# Shaping an antibody Fv against a nuclear transport factor 2 family protein

The starting design is an antibody Fv, a pair of heavy and light variable domains, set against a nuclear transport factor 2 family protein from Steroidobacteraceae. All the structures and binding outcomes here come from computation, and none has been measured.

Target sequence: MQGNSQISAVVDRYFEGLYKGDVDLLRSVFHPQAQLFGEVRGKPYHNTLDGYLTAVAGRPSPHAKAEPFEMQLLSVEVVNQVASVRARCPMLGLIYIDFLSLANDGTGWRIVNKTFTHVDA

Starting design: VH: EVQLVESGGGLVQPGGSLRLSCAASGFTISDSIMHWVRQAPGKGLEWVAYILPNDGTTYYADSVKGRFTISADTSKNTAYLQMNSLRAEDTAVYYCARSEKTGNKLEDYFDYWGQGTLVTVSS VL: DIQMTQSPSSLSASVGDRVTITCRASQSIFSYLAWYQQKPGKAPKLLIYSANYLQSGVPSRFSGSRSGTDFTLTISSLQPEDFATYYCQQHFRSPLTFGQGTKVEIK

The two are predicted to dock like this:
Amino acid sequence: MQGNSQISAVVDRYFEGLYKGDVDLLRSVFHPQAQLFGEVRGKPYHNTLDGYLTAVAGRPSPHAKAEPFEMQLLSVEVVNQVASVRARCPMLGLIYIDFLSLANDGTGWRIVNKTFTHVDA
Amino acid sequence: EVQLVESGGGLVQPGGSLRLSCAASGFTISDSIMHWVRQAPGKGLEWVAYILPNDGTTYYADSVKGRFTISADTSKNTAYLQMNSLRAEDTAVYYCARSEKTGNKLEDYFDYWGQGTLVTVSS
Amino acid sequence: DIQMTQSPSSLSASVGDRVTITCRASQSIFSYLAWYQQKPGKAPKLLIYSANYLQSGVPSRFSGSRSGTDFTLTISSLQPEDFATYYCQQHFRSPLTFGQGTKVEIK
């Protein structure tokens, strides 16, 4: 697969994992040492991957709430073995804007950082 | 052994009401998702509704929304379908079906089905 | 709503034949596709889930595959007990929807 199509495939699996609340799928697209930074309802947010996945497992998924699937890749920039992605993820009453950093260390592309905020629905 | 046994089907006139029951055994319904799926005579399968008995979350097909109510009584390990304002096109065999969940992920395929109960809506 | 279009509506085949049934989703459902077998007067029975995972107790002559939004159920060597109607069902999102069914008849 070419660089942009490989990144799109990873982001598609990320969207699938978010929508279904699929912790194993989400773990498969993140680097184990990934960090998550952002804000939730005006408060600074930081978590490790494990902490993030515990939160995902502890809430109803968008699928379980019968929400439409409207997650959307906005932009991809790839330079050699690193990439930057911007995504829009409407879910659970908010519209999340995700900035994803990806890297390929020779074993595949993984999300190494998620920085995010949300806007009103 | 997982079993689902539907009951409560019968003949009813248009505009009438009927309540179906689905008695479950071999598992605890609060650990699963309970569905109703119907099949008109000689026709295909149509999903009707589901309930997550542990928290009462429900969802309905548009064709029955506002007329049917799915519910569960976890103390009796039983799901129900209250059907009001029945129409001729509601005539079908009604199956109770189960799907699993893994944490919050709903596995919305039906690994166990009941035998079905026939509902006939006719004047 | 996600529409599931099955083809063919019916087919006739001999014991030992390879049978292929297809199902197309009107939009992406990733791999969230199940296949069911239904014999006359009986409830449906799950064969395949998540496009290609065989349910416990289902013979290995049944298999599933995916190419984009096209899904295929294959019976590698048709047996007399495989005479039935087959349904696909997307399990990606609500409302859950089925294909219209494919009747398999033994010559």

Residues are numbered sequentially along each chain, not by an antibody numbering scheme.

The light chain meets the target's helical Asp12, Glu16, Tyr19 and Lys20, along with Phe69 in a loop. It does so through Phe30 and Tyr32 of CDR-L1 and His91, Phe92 and Arg93 of CDR-L3. On the heavy chain, Asn104, Lys105, Leu106 and Asp108 of CDR-H3 reach target Asp22, Ala57, Arg59, His63 and Ala64, while Tyr59 of CDR-H2 rests on target Ala66.

Each round makes a swap in the incumbent, the best design so far, and compares the two.

## Round 1: light Y32E

Is the light Y32E variant predicted to bind the target more tightly than the incumbent?

Result: No, predicted binding is far weaker, and the starting design stays.

Light Tyr32 hydrogen-bonds to target Glu16 and lies against it and Lys20. Glutamate forms a salt bridge with Lys20, but gives up the hydrogen bond and puts a negative charge beside Glu16. Repulsion and the loss of the ring probably outweigh the new pairing.

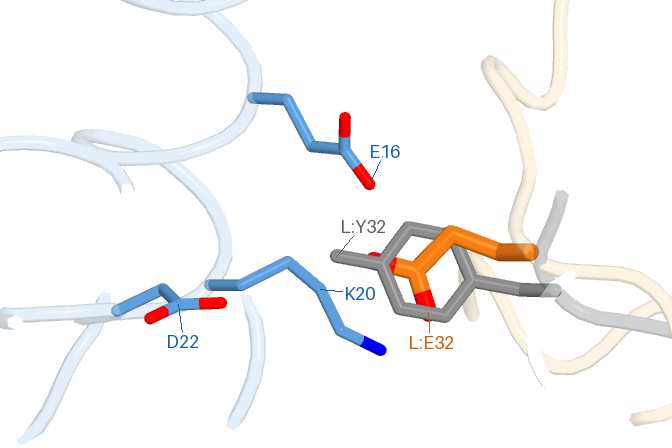
Light Y32E near target Glu16, Lys20 and Asp22, with the old side chain in gray, the new one in orange and target residues in blue. Here and below, any dashes link polar atoms that lie close in one sampled model; the description keeps to bonds found in a majority of the models.

## Round 2: heavy Y59N

Suppose heavy Y59N is introduced. Is binding predicted to drop?

Result: No, it is predicted to stay about level, and the incumbent keeps its place.

Heavy Tyr59 rests on target Ala66, which the shorter asparagine only grazes. That contact seems to contribute little.

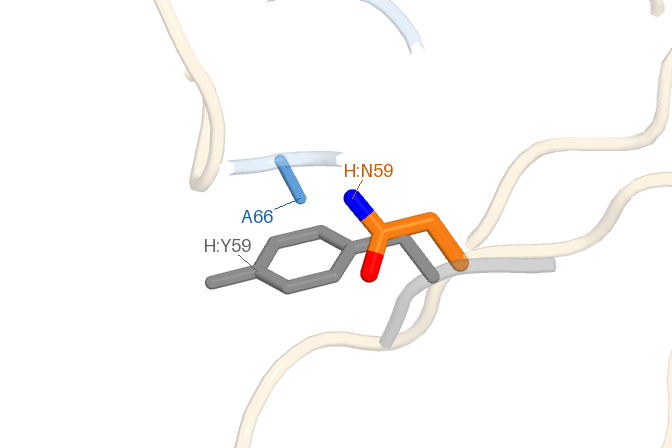
Heavy Y59N beside target Ala66.

## Round 3: light Y32D

True or false: light Y32D would boost predicted affinity.

Result: False; predicted affinity falls sharply, and the swap is discarded.

The variant yields no reliable bound structure, so its contacts are unknown. Like glutamate, aspartate would replace a hydrogen-bond donor with a negative charge near target Glu16, a plausible cause of both losses.

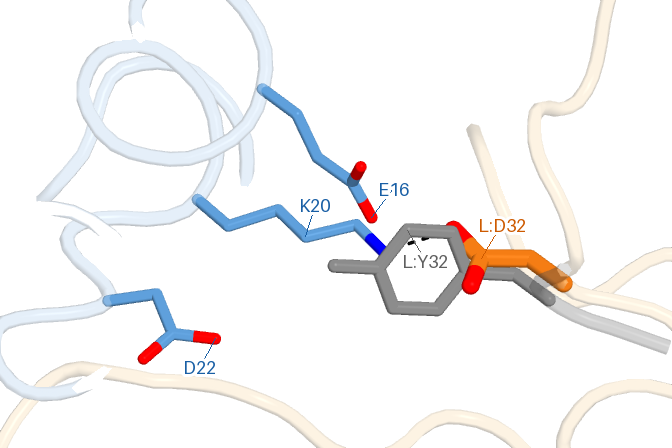
Light Y32D with target Glu16, Lys20 and Asp22.

## Round 4: heavy N104E

True or false: compared with the incumbent, heavy N104E changes predicted binding very little.

Result: False; predicted binding deteriorates, so asparagine stays.

Heavy Asn104 sits against target Ala57 and hydrogen-bonds to the backbone of target Arg59. Glutamate lies along Arg59 and Pro60 instead, without that bond or a salt bridge. An amide can donate to a backbone carbonyl and a carboxylate cannot, which may matter here.

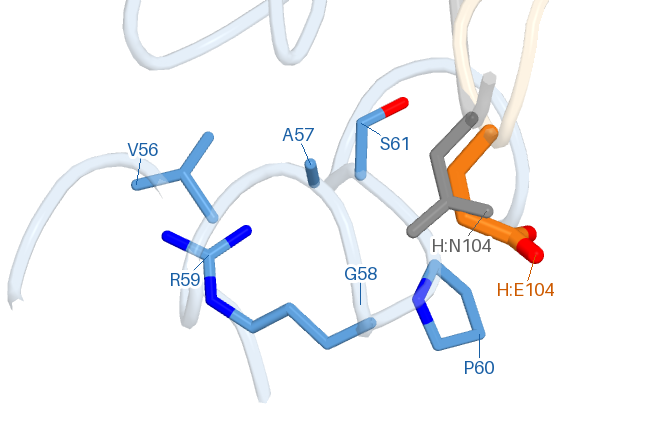
Heavy N104E alongside the target stretch from Val56 to Ser61.

## Round 5: heavy D108S

Does heavy D108S leave predicted affinity intact?

Result: No, predicted affinity drops steeply, and the incumbent stands.

Heavy Asp108 hydrogen-bonds to target His63, whereas serine hardly reaches it. A carboxylate is a good partner for a histidine ring, and the size of the loss suggests this pairing is an anchor.

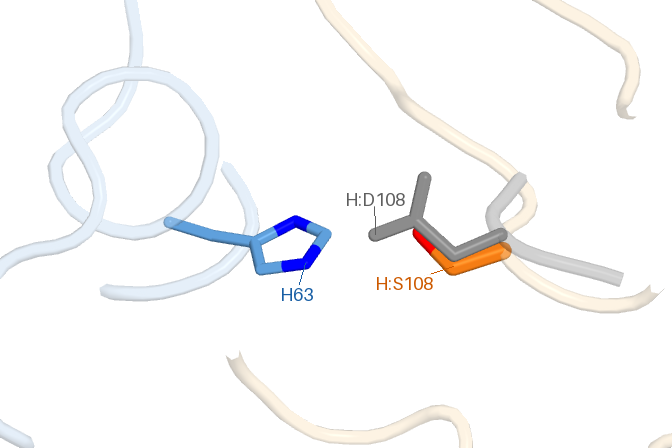
Heavy D108S next to target His63.

## Round 6: light R93I

In the model, does light R93I bind more tightly than the incumbent?

Result: No, modelled binding is weaker, and arginine remains.

Light Arg93 leans on target Tyr19. Isoleucine keeps that contact and adds target Pro68 and Phe69, so the contacts do not explain the decline. Touching more hydrophobic surface is no guarantee of a gain.

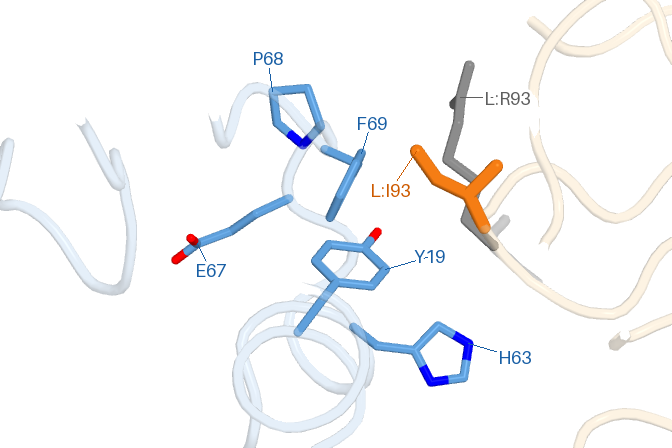
Light R93I among target Tyr19, Pro68 and Phe69.

## Round 7: light F30R

Assume light F30R is made. Is binding predicted to drop?

Result: Yes, it is predicted to drop a long way, and the swap is set aside.

Light Phe30 lies against target Asp12, Glu16 and Phe69. Arginine might seem suited to the acidic pair, yet the model cannot place this variant with confidence. The flat, nonpolar ring may matter more than matching charges.

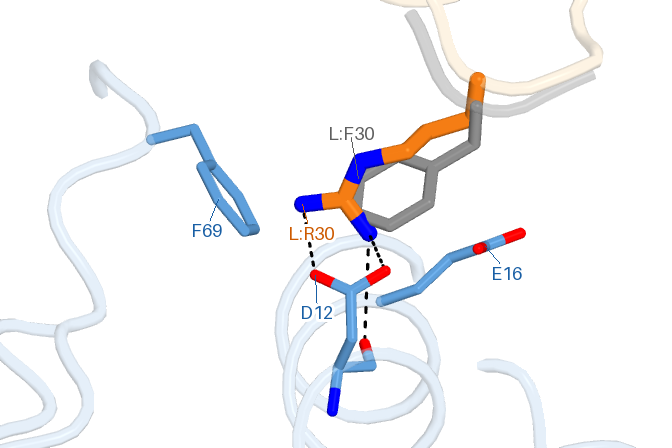
Light F30R facing target Asp12, Glu16 and Phe69.

## Round 8: heavy Y50R

True or false: heavy Y50R would raise predicted affinity.

Result: True, predicted affinity goes up, and this variant becomes the incumbent.

Heavy Tyr50, in CDR-H2, only brushes target His63, Ala64 and Ala66. The long, flexible arginine hydrogen-bonds to the backbone of Ala64. The gain could come from that bond, from removing a poorly seated ring, or from both.

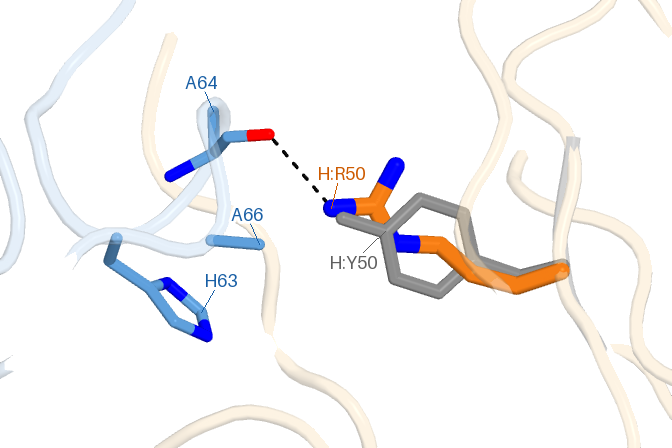
Heavy Y50R near target His63, Ala64 and Ala66.

## Round 9: light S94F

True or false: light S94F makes very little difference to predicted binding.

Result: False; predicted binding improves, and the new incumbent carries heavy Y50R + light S94F.

Light Ser94, in CDR-L3, scarcely meets target Ala66. Phenylalanine settles against both Ala66 and target His63, probably filling space that serine leaves open.

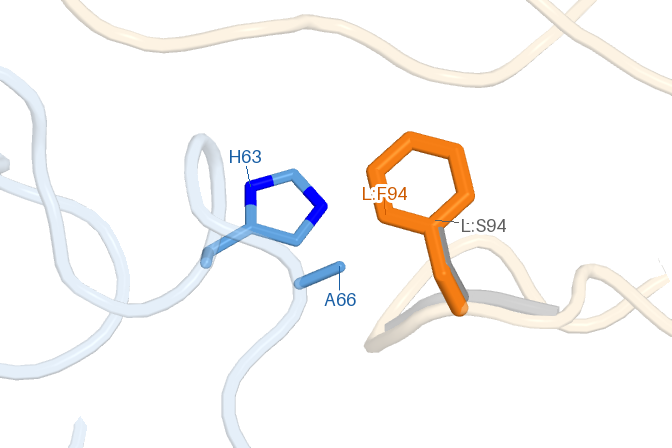
Light S94F with target His63 and Ala66.

## Round 10: light F94L

Is predicted affinity preserved under light F94L?

Result: No, predicted affinity plunges, so Phe94 stays.

Leucine keeps target Ala66 but loses His63, and heavy Lys105 gives up a contact it has in the incumbent with target Lys20. Heavy Tyr59 gains a hydrogen bond to the target's Ala64 backbone and a contact with its Lys65, apparently without compensating. Hydrophobicity alone seems insufficient at light 94.

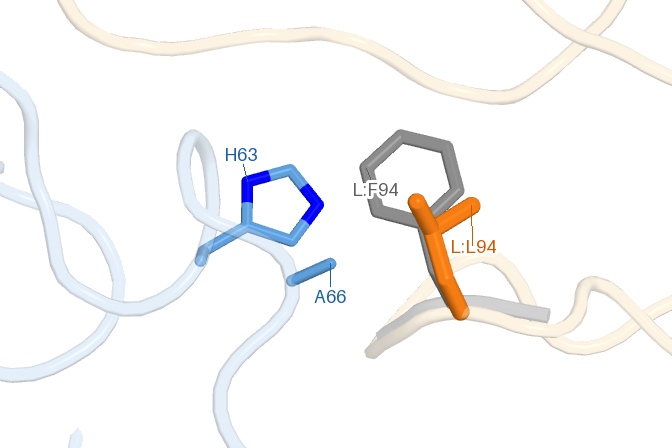
Light F94L beside target His63 and Ala66.

## Round 11: light F30L

Is light F30L expected to bind more tightly than the incumbent?

Result: No, expected binding is much weaker, and the incumbent holds.

Leucine is nonpolar like phenylalanine, but this variant also lacks a dependable bound structure. Since arginine and leucine both fare badly, the surface formed by target Asp12, Glu16 and Phe69 probably favors the ring's size and shape.

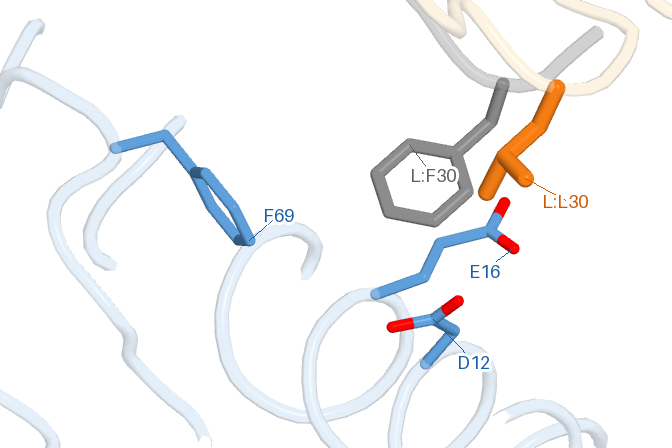
Light F30L near target Asp12, Glu16 and Phe69.

## Round 12: heavy K105E

With heavy K105E in place, is binding predicted to fall?

Result: Yes, it is predicted to fall heavily, and lysine is kept.

Heavy Lys105 forms a salt bridge with target Asp22 and lies against target Lys20. No trustworthy complex emerges with glutamate, but reversing the charge would be expected to turn attraction to Asp22 into repulsion.

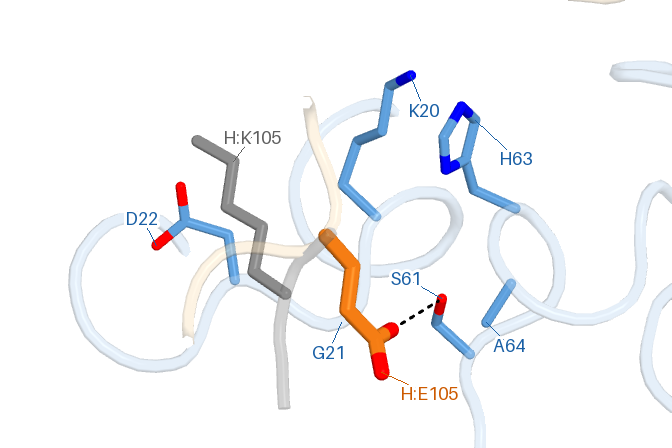
Heavy K105E with target Lys20, Gly21 and Asp22.

## Round 13: heavy Y59F

True or false: heavy Y59F would strengthen predicted binding.

Result: False; predicted binding stays about level, and the swap is not carried forward.

Phenylalanine rests on target Ala66 just as tyrosine does, so the hydroxyl appears dispensable. Together with the asparagine result, this marks heavy 59 as tolerant.

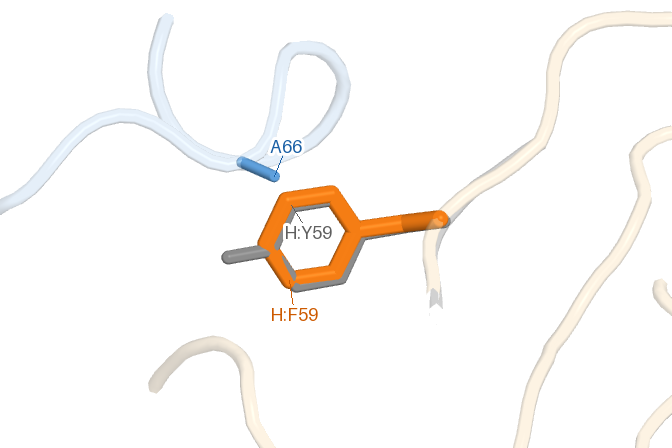
Heavy Y59F next to target Ala66.

## Round 14: heavy R50P

True or false: relative to the incumbent, heavy R50P changes predicted binding very little.

Result: True, and with no predicted gain, Arg50 stays.

Proline makes no lasting contact with the target. The hydrogen bond to the target's Ala64 backbone disappears, as does the contact between light Phe94 and target His63. The contacts do not explain why this costs so little. Neither interaction looks essential by itself, and the gain in round 8 may owe more to removing tyrosine.

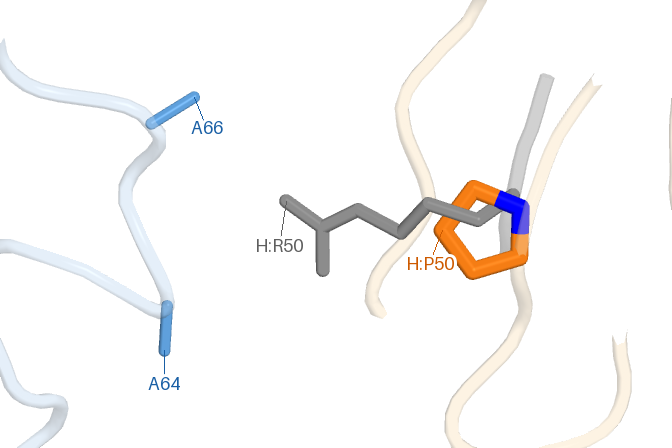
Heavy R50P near target Ala64 and Ala66.

## Round 15: light F94M

Does light F94M leave computed affinity intact?

Result: No, computed affinity drops sharply, and the incumbent is unchanged.

Like leucine, methionine touches target Ala66 but misses His63, and heavy Lys105 again parts from target Lys20. Given round 14, losing His63 is unlikely to be the whole story. The rigid phenyl ring may also help seat the neighboring loops.

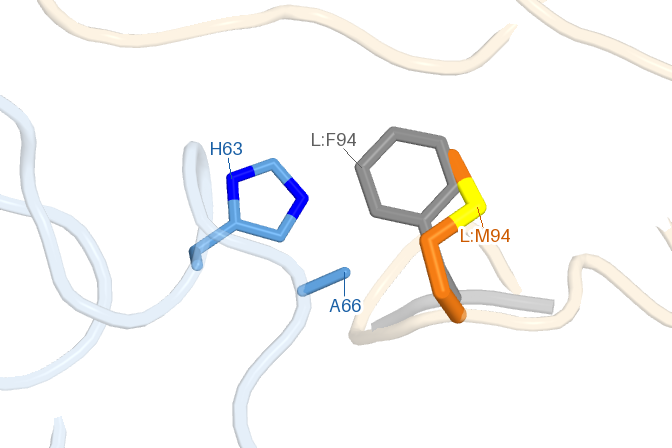
Light F94M with target His63 and Ala66.

## Round 16: heavy N104F

Is heavy N104F predicted to bind more tightly than the incumbent?

Result: No, predicted binding is weaker, so Asn104 remains.

Phenylalanine spreads over target Gly58, Arg59 and Pro60, but loses the Ala57 contact and the hydrogen bond to the Arg59 backbone. Heavy Lys105 also leaves target Lys20. Since glutamate loses the same bond, a compact amide probably suits this spot best of those tried.

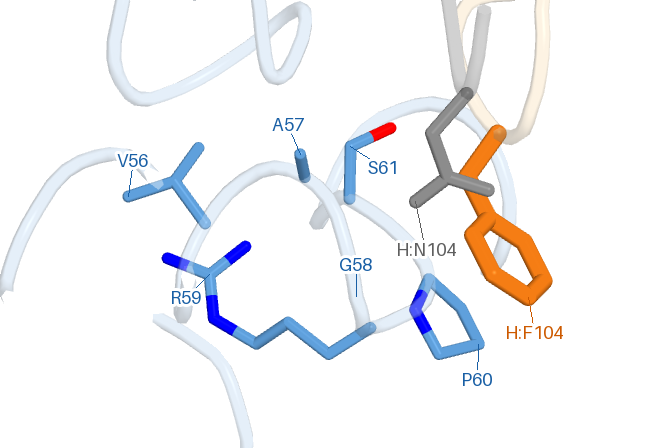
Heavy N104F alongside target Val56 to Ser61.

## Round 17: light Y32D

Suppose light Y32D is introduced into the present incumbent. Is binding predicted to drop?

Result: Yes, a large drop is predicted, and Tyr32 stays.

As in round 3, no reliable bound structure emerges. The swaps adopted since then do not appear to offset an acid near target Glu16 in place of tyrosine's packing and hydrogen bond.

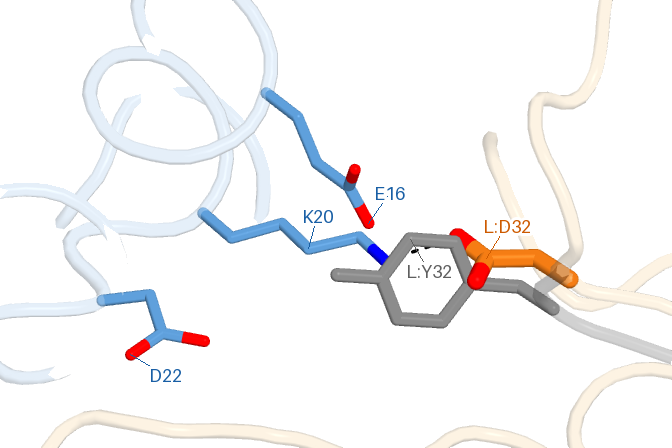
Light Y32D beside target Glu16, Lys20 and Asp22.

## The best design

The best design carries heavy Y50R + light S94F. It is predicted to bind far better than the starting design, and its interface is modelled with confidence.

Final sequence: VH: EVQLVESGGGLVQPGGSLRLSCAASGFTISDSIMHWVRQAPGKGLEWVARILPNDGTTYYADSVKGRFTISADTSKNTAYLQMNSLRAEDTAVYYCARSEKTGNKLEDYFDYWGQGTLVTVSS VL: DIQMTQSPSSLSASVGDRVTITCRASQSIFSYLAWYQQKPGKAPKLLIYSANYLQSGVPSRFSGSRSGTDFTLTISSLQPEDFATYYCQQHFRFPLTFGQGTKVEIK

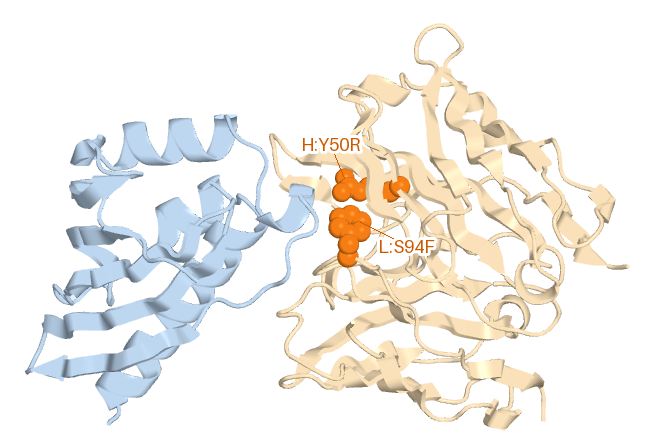
The whole final complex, with the target in pale blue, the binder in pale orange and the side chains changed by heavy Y50R + light S94F as orange spheres.

## What this target wants from a binder

The predictions favor aromatic side chains at key light-chain positions: Phe30 against target Asp12, Glu16 and Phe69, Tyr32 hydrogen-bonded to target Glu16, and Phe94 against target His63 and Ala66. They also prefer Arg93 to isoleucine beside target Tyr19.

On the heavy chain, they favor well-matched polar partners: a positive Lys105 for target Asp22, an acidic Asp108 for target His63, and the amide of Asn104 for the target's Arg59 backbone. Heavy 59 accepts tyrosine, phenylalanine or asparagine. At heavy 50, arginine outperforms tyrosine, and proline does about as well as arginine. Light His91 and Phe92, whose backbones hydrogen-bond to target Lys20, and heavy Leu106, against target His63 and Ala64, also sit in the interface but are untested.

The predictions argue against acids at light 32 or heavy 105, serine at heavy 108, and glutamate or phenylalanine at heavy 104. They also disfavor trading the rings at light 30 and 94 for non-aromatic side chains, even hydrophobic ones.